# Nanobody replacements at the interface with an LprI-like domain

A tyrosine in a loop of the target offers the starting nanobody both a ring to lean on and a backbone to hydrogen-bond with. The target is a bacterial lysozyme inhibitor LprI-like N-terminal domain-containing protein, and most of the remaining site is helical. Every structure and binding outcome described here is computed rather than measured.

Target sequence: MKVTYILLGSAFLIISHSAAWSLSDQECDYAGNQSQMNACAERDFETADRELNLTYKQLMSSIPETKKKELQKEQRAWLITRDPKCREEANDEAEGGSMWAMLYQSCRATATQSRIKILKQWEK

Starting nanobody: QVQLQESGGGLVQAGGSLRLSCAASGRTFRIYSMGWFRQAPGKEREFVTAISWVTGTTNYADSVKGRFTISRDNAKNTAYLQMNSLKPEDTAVYYCAGSRLYFSANQEYFSYWGQGTQVTVSS

Predicted structure:
Amino acid sequence: MKVTYILLGSAFLIISHSAAWSLSDQECDYAGNQSQMNACAERDFETADRELNLTYKQLMSSIPETKKKELQKEQRAWLITRDPKCREEANDEAEGGSMWAMLYQSCRATATQSRIKILKQWEK
Amino acid sequence: QVQLQESGGGLVQAGGSLRLSCAASGRTFRIYSMGWFRQAPGKEREFVTAISWVTGTTNYADSVKGRFTISRDNAKNTAYLQMNSLKPEDTAVYYCAGSRLYFSANQEYFSYWGQGTQVTVSS
């Protein structure tokens, strides 16, 4: 969630985005224009990425110590490949075009959701 | 090089049901979501529903929510639209569409389209 407005209270919380506004405050609307669709793709990836990190932490805490290093190596190897693969896909579909960022982020959301499913079946 | 083929359209009385199918063939590996759109005579094409091929997440136009259900069979590369409690206002050509995006309800972001199938709901 982006903080778009006023920080209240003594704990600052929120990473800021002071100045109250930001062009990145465009709301996701799956039926919307390019800017709103870009926001959707970014949010879809960020949501999937948060779920991935939680899934990974839960799996690490539930498996035997002797398997933790193997999982860590597998996850690092996968992470290294995700973004380059999605750049390649976005280049194939829209290199130099206005849809590139949306396609890139949508690919990352898809790949991340697929990895979440694999991690949830990892235990063995 | 993606082909979408709709089937299941036809004539039905108000209150009835129909099930549409959309089979995808060809280079389908970059289709990440599927949707149904419809166009009634004299009106612009409008969004009906879509489903993410990855997560199964769905979205429905308000006019069909509770009556229509989209589903998928990834093994057959096929999406389905179950239409219940049909009304004359549902009369339209129904189009299946595929998107390279994780999810969209905007027809401009659907790259692949079927030829359409007529659904006619009589009173």

Numbering runs sequentially along each chain, without an antibody scheme. The binder's CDR3 loop spans target Tyr30 and the nearby helices, while CDR1 approaches target Glu89 and Glu93, and CDR2 meets target Gln113 and Lys117. Each variant carries binder replacements made on the best design so far.

## 1. Ser104Ala

Binder Ser104, in CDR3, hydrogen-bonds to the backbone of target Tyr30. The replacement is predicted to be harmless but brings no gain, so it is not kept. Alanine only grazes target Tyr30 and Met37, which suggests that the serine's hydrogen bond is dispensable.

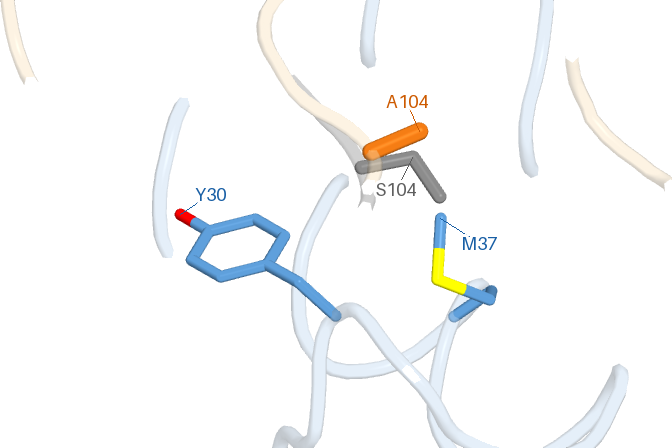
Ser104Ala beside target Tyr30 and Met37, with the old side chain gray, the new one orange and target residues blue. Dashes in these pictures mark polar contacts in a single prediction; the description keeps to bonds found in a majority of the models.

## 2. Phe103Leu + Ala105Pro

In CDR3, Phe103 rests on target Tyr30, while Ala105 forms a backbone-to-backbone hydrogen bond with Tyr30 and touches it and Ala31. The variant is predicted to bind far worse and has no reliable placement. Proline lacks a backbone NH and restricts loop shape, and leucine removes an aromatic ring, so either could be responsible.

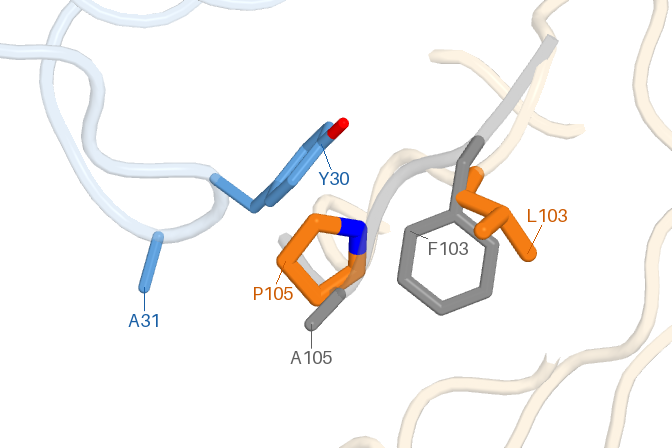
Phe103Leu + Ala105Pro with target Tyr30 and Ala31.

## 3. Ser104Asp + Ala105Thr

Both original binder residues hydrogen-bond to the backbone of target Tyr30. This pair underperforms badly in silico, leaving the binding geometry uncertain. A carboxylate may be unwelcome near backbone carbonyls, or the beta-branched threonine may distort the loop.

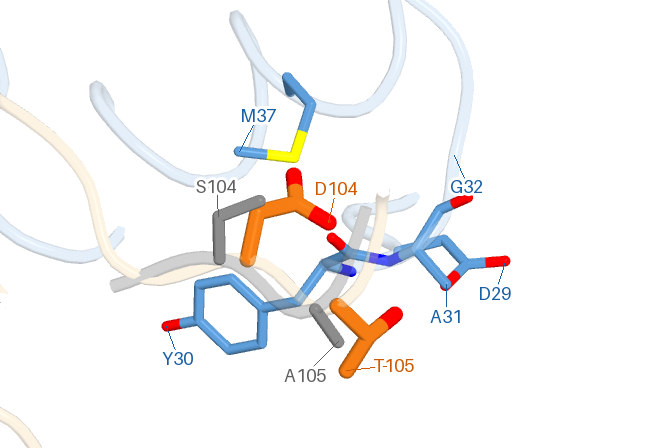
Ser104Asp + Ala105Thr overlaid on the earlier pose, near target Tyr30, Ala31 and Met37.

## 4. Ala105Leu + Glu108Ala

Binder Ala105 lies against target Tyr30 and Ala31, whereas Glu108, also in CDR3, has no persistent target contact. Together the replacements are expected to enhance affinity, and this becomes the best design so far.

Leu105 keeps the same partners and backbone bond, and Ala108 remains unengaged. Leucine may bury more nonpolar surface, or losing a negative charge may help near an acidic site, but the contacts do not settle which.

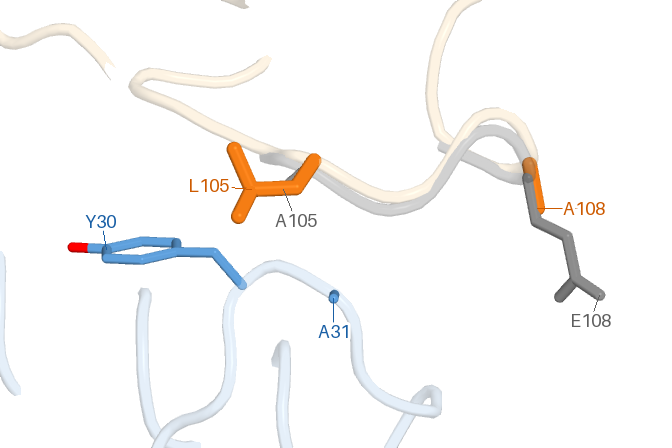
Ala105Leu + Glu108Ala with target Tyr30 and Ala31.

## 5. Ser104Ala + Tyr109Phe

Binder Ser104 bonds to the target Tyr30 backbone. Tyr109, in CDR3, hydrogen-bonds to target Gln34 and lies against it, Met37 and Met102. The variant is a better predicted binder, and both replacements are carried forward.

Phe109 loses the hydrogen bonds but keeps those neighbors and adds target Asn33, while Ala104 brushes Tyr30 and Met37. Since Ser104Ala alone is neutral in the starting design, Phe109 is the likelier contributor, perhaps because a fully nonpolar ring suits the methionine-rich surface.

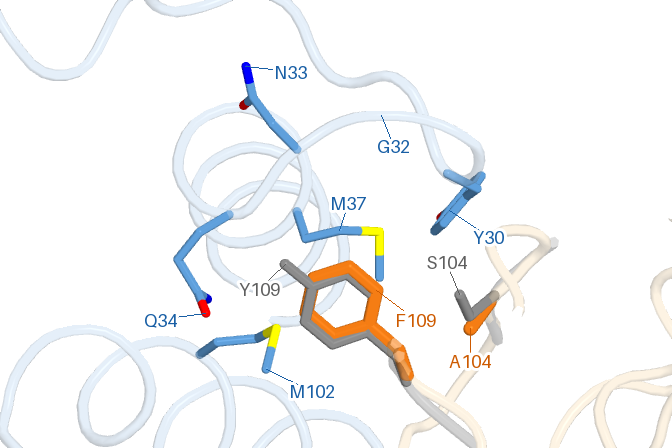
Ser104Ala + Tyr109Phe among target Tyr30, Asn33, Gln34, Met37 and Met102.

## 6. Leu101Asn + Leu105Ser

Leu101, in CDR3, touches target Met102, and Leu105 covers target Tyr30 and Ala31. The pair is predicted to be very harmful, and no dependable complex emerges. Both replacements exchange a hydrophobic side chain for a polar one, plausibly weakening nonpolar contact in separate places.

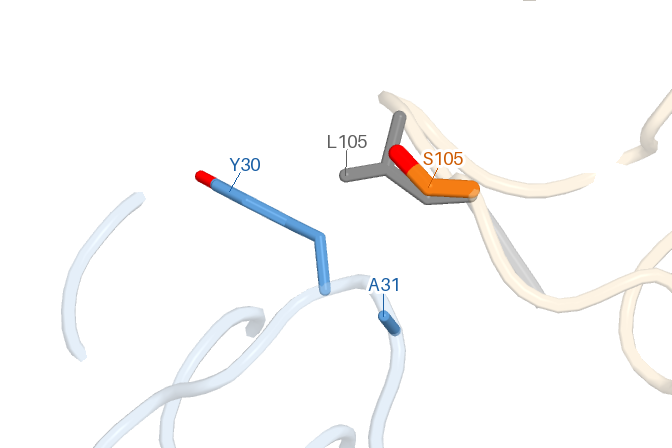
Leu105Ser overlaid on the earlier pose, beside target Tyr30 and Ala31.

## 7. Leu101Asn + Leu105Thr

The same binder leucines, facing target Met102 and the Tyr30 loop, now become asparagine and threonine. Predicted binding is far worse, with an unresolved pose. Threonine's extra methyl group offers no rescue. The shared Leu101Asn may explain both results, but it is never tested alone.

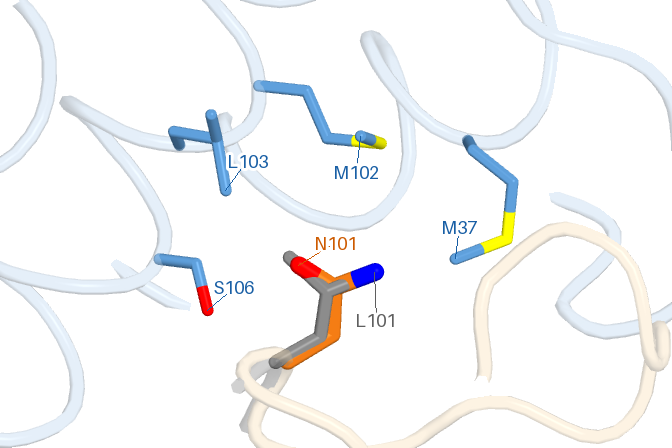
Leu101Asn overlaid on the earlier pose, near target Met37, Met102, Leu103 and Ser106.

## 8. Tyr102Glu + Leu105His

Tyr102, in CDR3, sits among target Asp44, Ala109, Thr110 and Gln113, hydrogen-bonding to Gln113 and, through its backbone, to Ser106. Binder Leu105 adjoins the Tyr30 loop. The replacements are expected to reduce affinity sharply, and the new contacts cannot be assigned. Glutamate removes a broad ring and may repel Asp44, although histidine could also contribute.

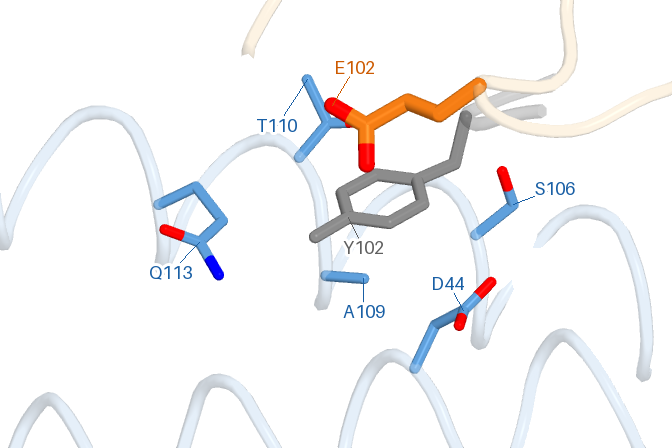
Tyr102Glu overlaid on the earlier pose, among target Asp44, Ser106, Ala109, Thr110 and Gln113.

## 9. Leu105Val + Asn106Ser

Both CDR3 residues pair their backbones with that of target Tyr30 and touch Ala31, and Asn106 also bonds to the Gly32 backbone. The result is a much poorer predicted binder without a trustworthy pose. Valine's branching may disturb the backbone pairing, and serine may be too short to reach Gly32.

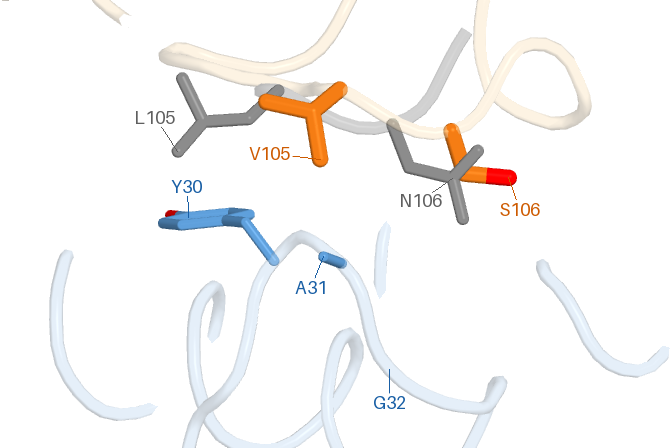
Leu105Val + Asn106Ser with target Tyr30, Ala31 and Gly32.

## 10. Ala104Tyr + Phe109Tyr

Binder Ala104 lightly touches target Tyr30 and Met37, and Phe109 lies on target Asn33, Gln34, Met37 and Met102. In silico, the variant underperforms by a wide margin and finds no settled position. Earlier designs accommodate Tyr109, so suspicion falls on Tyr104, whose ring may not fit where serine and alanine do.

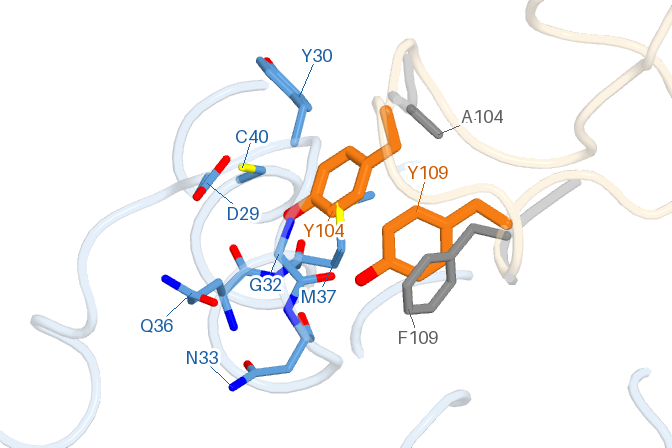
Ala104Tyr + Phe109Tyr overlaid on the earlier pose, near target Tyr30, Asn33, Gln36 and Met37.

## 11. Phe103Ile

The ring of binder Phe103 leans on target Tyr30. This single replacement is predicted to be strongly harmful. Isoleucine still touches Tyr30, and binder Tyr32 even gains a hydrogen bond to target Glu89, so contacts alone do not explain the loss. A flat ring may match Tyr30 better than a branched aliphatic group does.

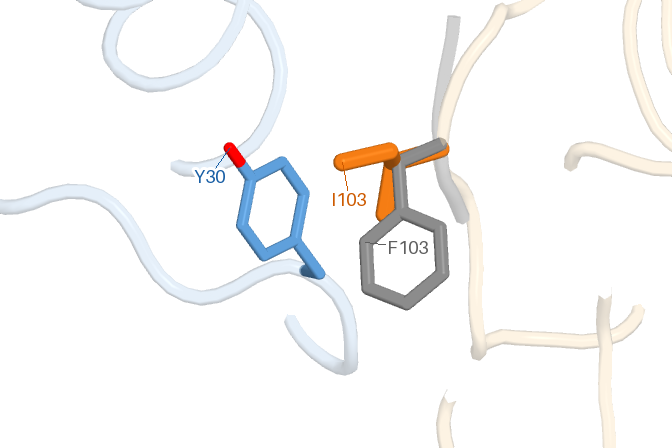
Phe103Ile beside target Tyr30.

## 12. Arg100Lys

In the best design so far, Arg100 of CDR3 only skims target Glu93 and Ser106. Lysine is predicted to bind about equally well and is not adopted. It forms a salt bridge with Glu93, and binder Phe109 picks up target Met99. Either positive side chain appears to suit this acidic neighbor.

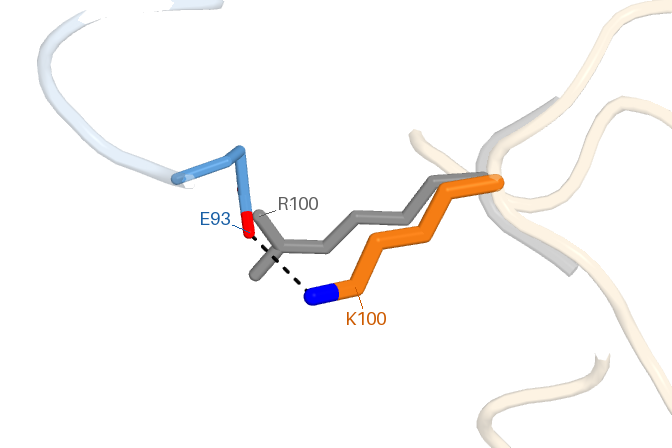
Arg100Lys beside target Glu93.

## 13. Leu105Phe

Binder Leu105 contacts target Tyr30 and Ala31 and shares a backbone hydrogen bond with Tyr30. Phenylalanine is expected to reduce affinity greatly, and the model gives no firm pose. Because alanine and leucine both fit, the larger, rigid ring probably exceeds the available space. This sensitivity also means that position 105 could contribute to the earlier paired losses.

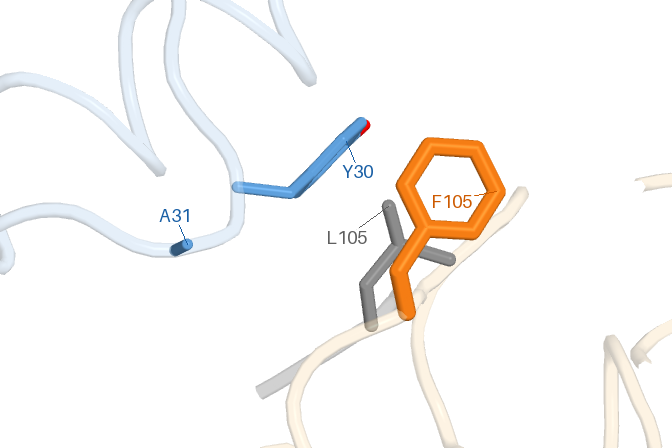
Leu105Phe with target Tyr30 and Ala31.

## 14. Thr55Lys

Thr55, in CDR2, rests against target Gln113. The lysine variant outperforms the best design so far in silico and takes its place.

Lys55 retains the Gln113 contact and reaches target Glu51 to form a salt bridge, the likely source of the gain. Elsewhere, binder Tyr32 gains a hydrogen bond to target Glu89 and contact with Ser106 and Cys107. Binder Val54 leaves target Thr110, and binder Tyr102 loses its hydrogen bond to Gln113.

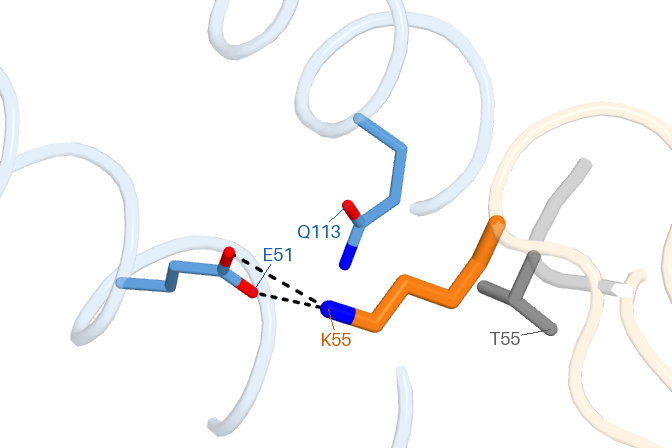
Thr55Lys with target Glu51 and Gln113.

## 15. Tyr32Trp + Phe103Tyr

Tyr32, in CDR1, hydrogen-bonds to target Glu89 and touches Ser106, Cys107 and Thr110, while binder Phe103 meets target Tyr30. The variant is predicted to bind much worse. Both new rings keep their neighbors, but Trp32 lacks the Glu89 hydrogen bond. That loss, tryptophan's bulk or the added hydroxyl at position 103 could each be costly.

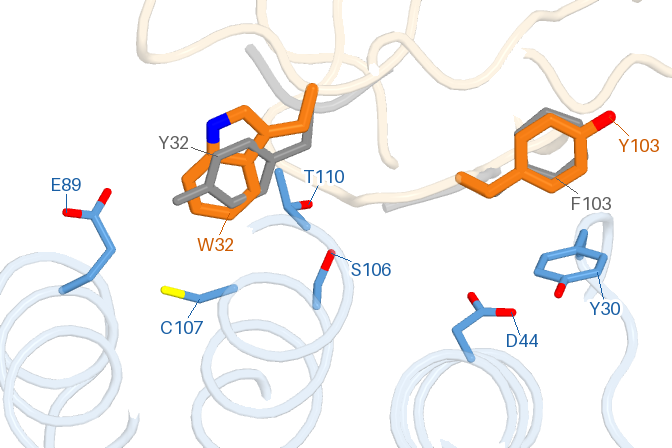
Tyr32Trp + Phe103Tyr among target Tyr30, Asp44, Glu89, Ser106, Cys107 and Thr110.

## 16. Val54Glu + Asn106Asp

Val54, in CDR2, lies against target Gln113, Ser114 and Lys117, with a backbone hydrogen bond to Lys117. Binder Asn106 bonds to the target backbone from Tyr30 to Gly32. A far poorer predicted binder results, with no credible pose. Aspartate cannot donate hydrogen bonds as the asparagine amide does, and glutamate may be costly to bury despite the nearby lysine.

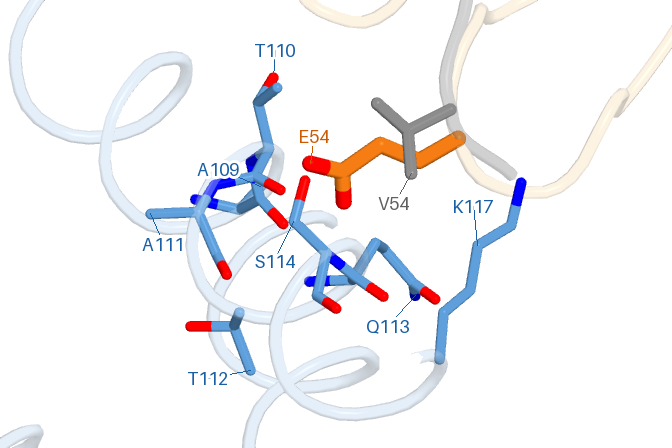
Val54Glu overlaid on the earlier pose, near target Thr110, Gln113, Ser114 and Lys117.

## 17. Tyr32His + Arg100Ala

Binder Tyr32 bonds to target Glu89 and lies on the helix bearing Thr110. Binder Arg100 now forms a salt bridge with target Glu93, bonds to its backbone and touches Leu103. The combination is predicted to be severely harmful and is not kept.

His32 merely grazes target Glu93, and Ala100 scarcely reaches Met99 and Leu103. Binder Leu101 gains contact with Leu103, but Val54 parts from target Lys117. Losing the polar links to both glutamates probably loosens this side of the interface, though the replacements cannot be judged separately.

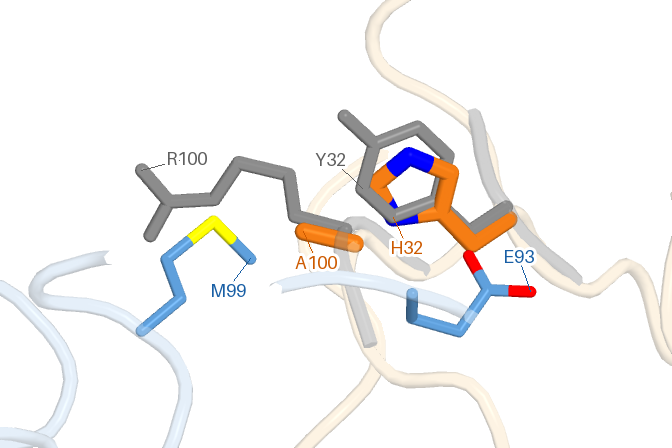
Tyr32His + Arg100Ala near target Glu93 and Met99, with the earlier binder overlaid on the new pose.

## The final design and what the target favors

The best design overall is variant 14, which carries Thr55Lys + Ser104Ala + Ala105Leu + Glu108Ala + Tyr109Phe. It is predicted to bind far better than the starting nanobody, and its interface is modelled with confidence.

Final sequence: QVQLQESGGGLVQAGGSLRLSCAASGRTFRIYSMGWFRQAPGKEREFVTAISWVKGTTNYADSVKGRFTISRDNAKNTAYLQMNSLKPEDTAVYYCAGSRLYFALNQAFFSYWGQGTQVTVSS

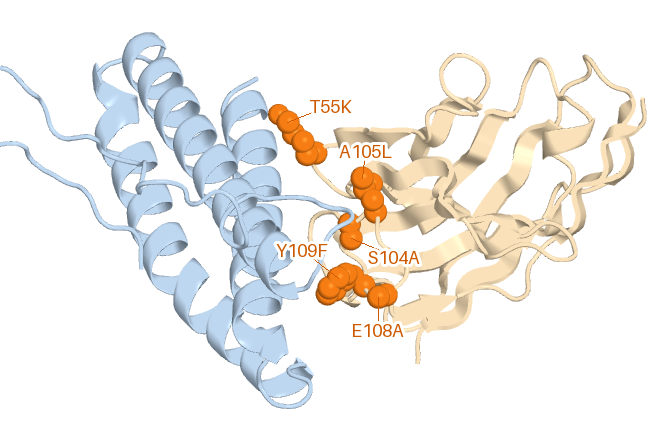
The final complex, with the target pale blue, the binder pale orange and side chains that differ from the start as orange spheres.

The predictions favor a CDR3 that closely follows the target's Tyr30 loop. It has phenylalanine at binder position 103, a small residue at 104, leucine at 105 and asparagine at 106, with the last two pairing with the target backbone. Nonpolar Leu101 and Phe109 cover the target's methionine patch, and Tyr102 lies between target Asp44 and Gln113.

Around this core, the models favor partners for the target's glutamates: binder Lys55 for Glu51, Tyr32 for Glu89, and arginine or lysine at 100 for Glu93, which binder Arg30 also engages.

The clearest choices to avoid, each predicted to be harmful alone, are isoleucine at 103 and phenylalanine at 105. Paired replacements argue more tentatively against bulk at 104, polar residues at 101 and 105, proline or valine at 105, other rings at 32, and acidic residues at 54, 102, 104 and 106.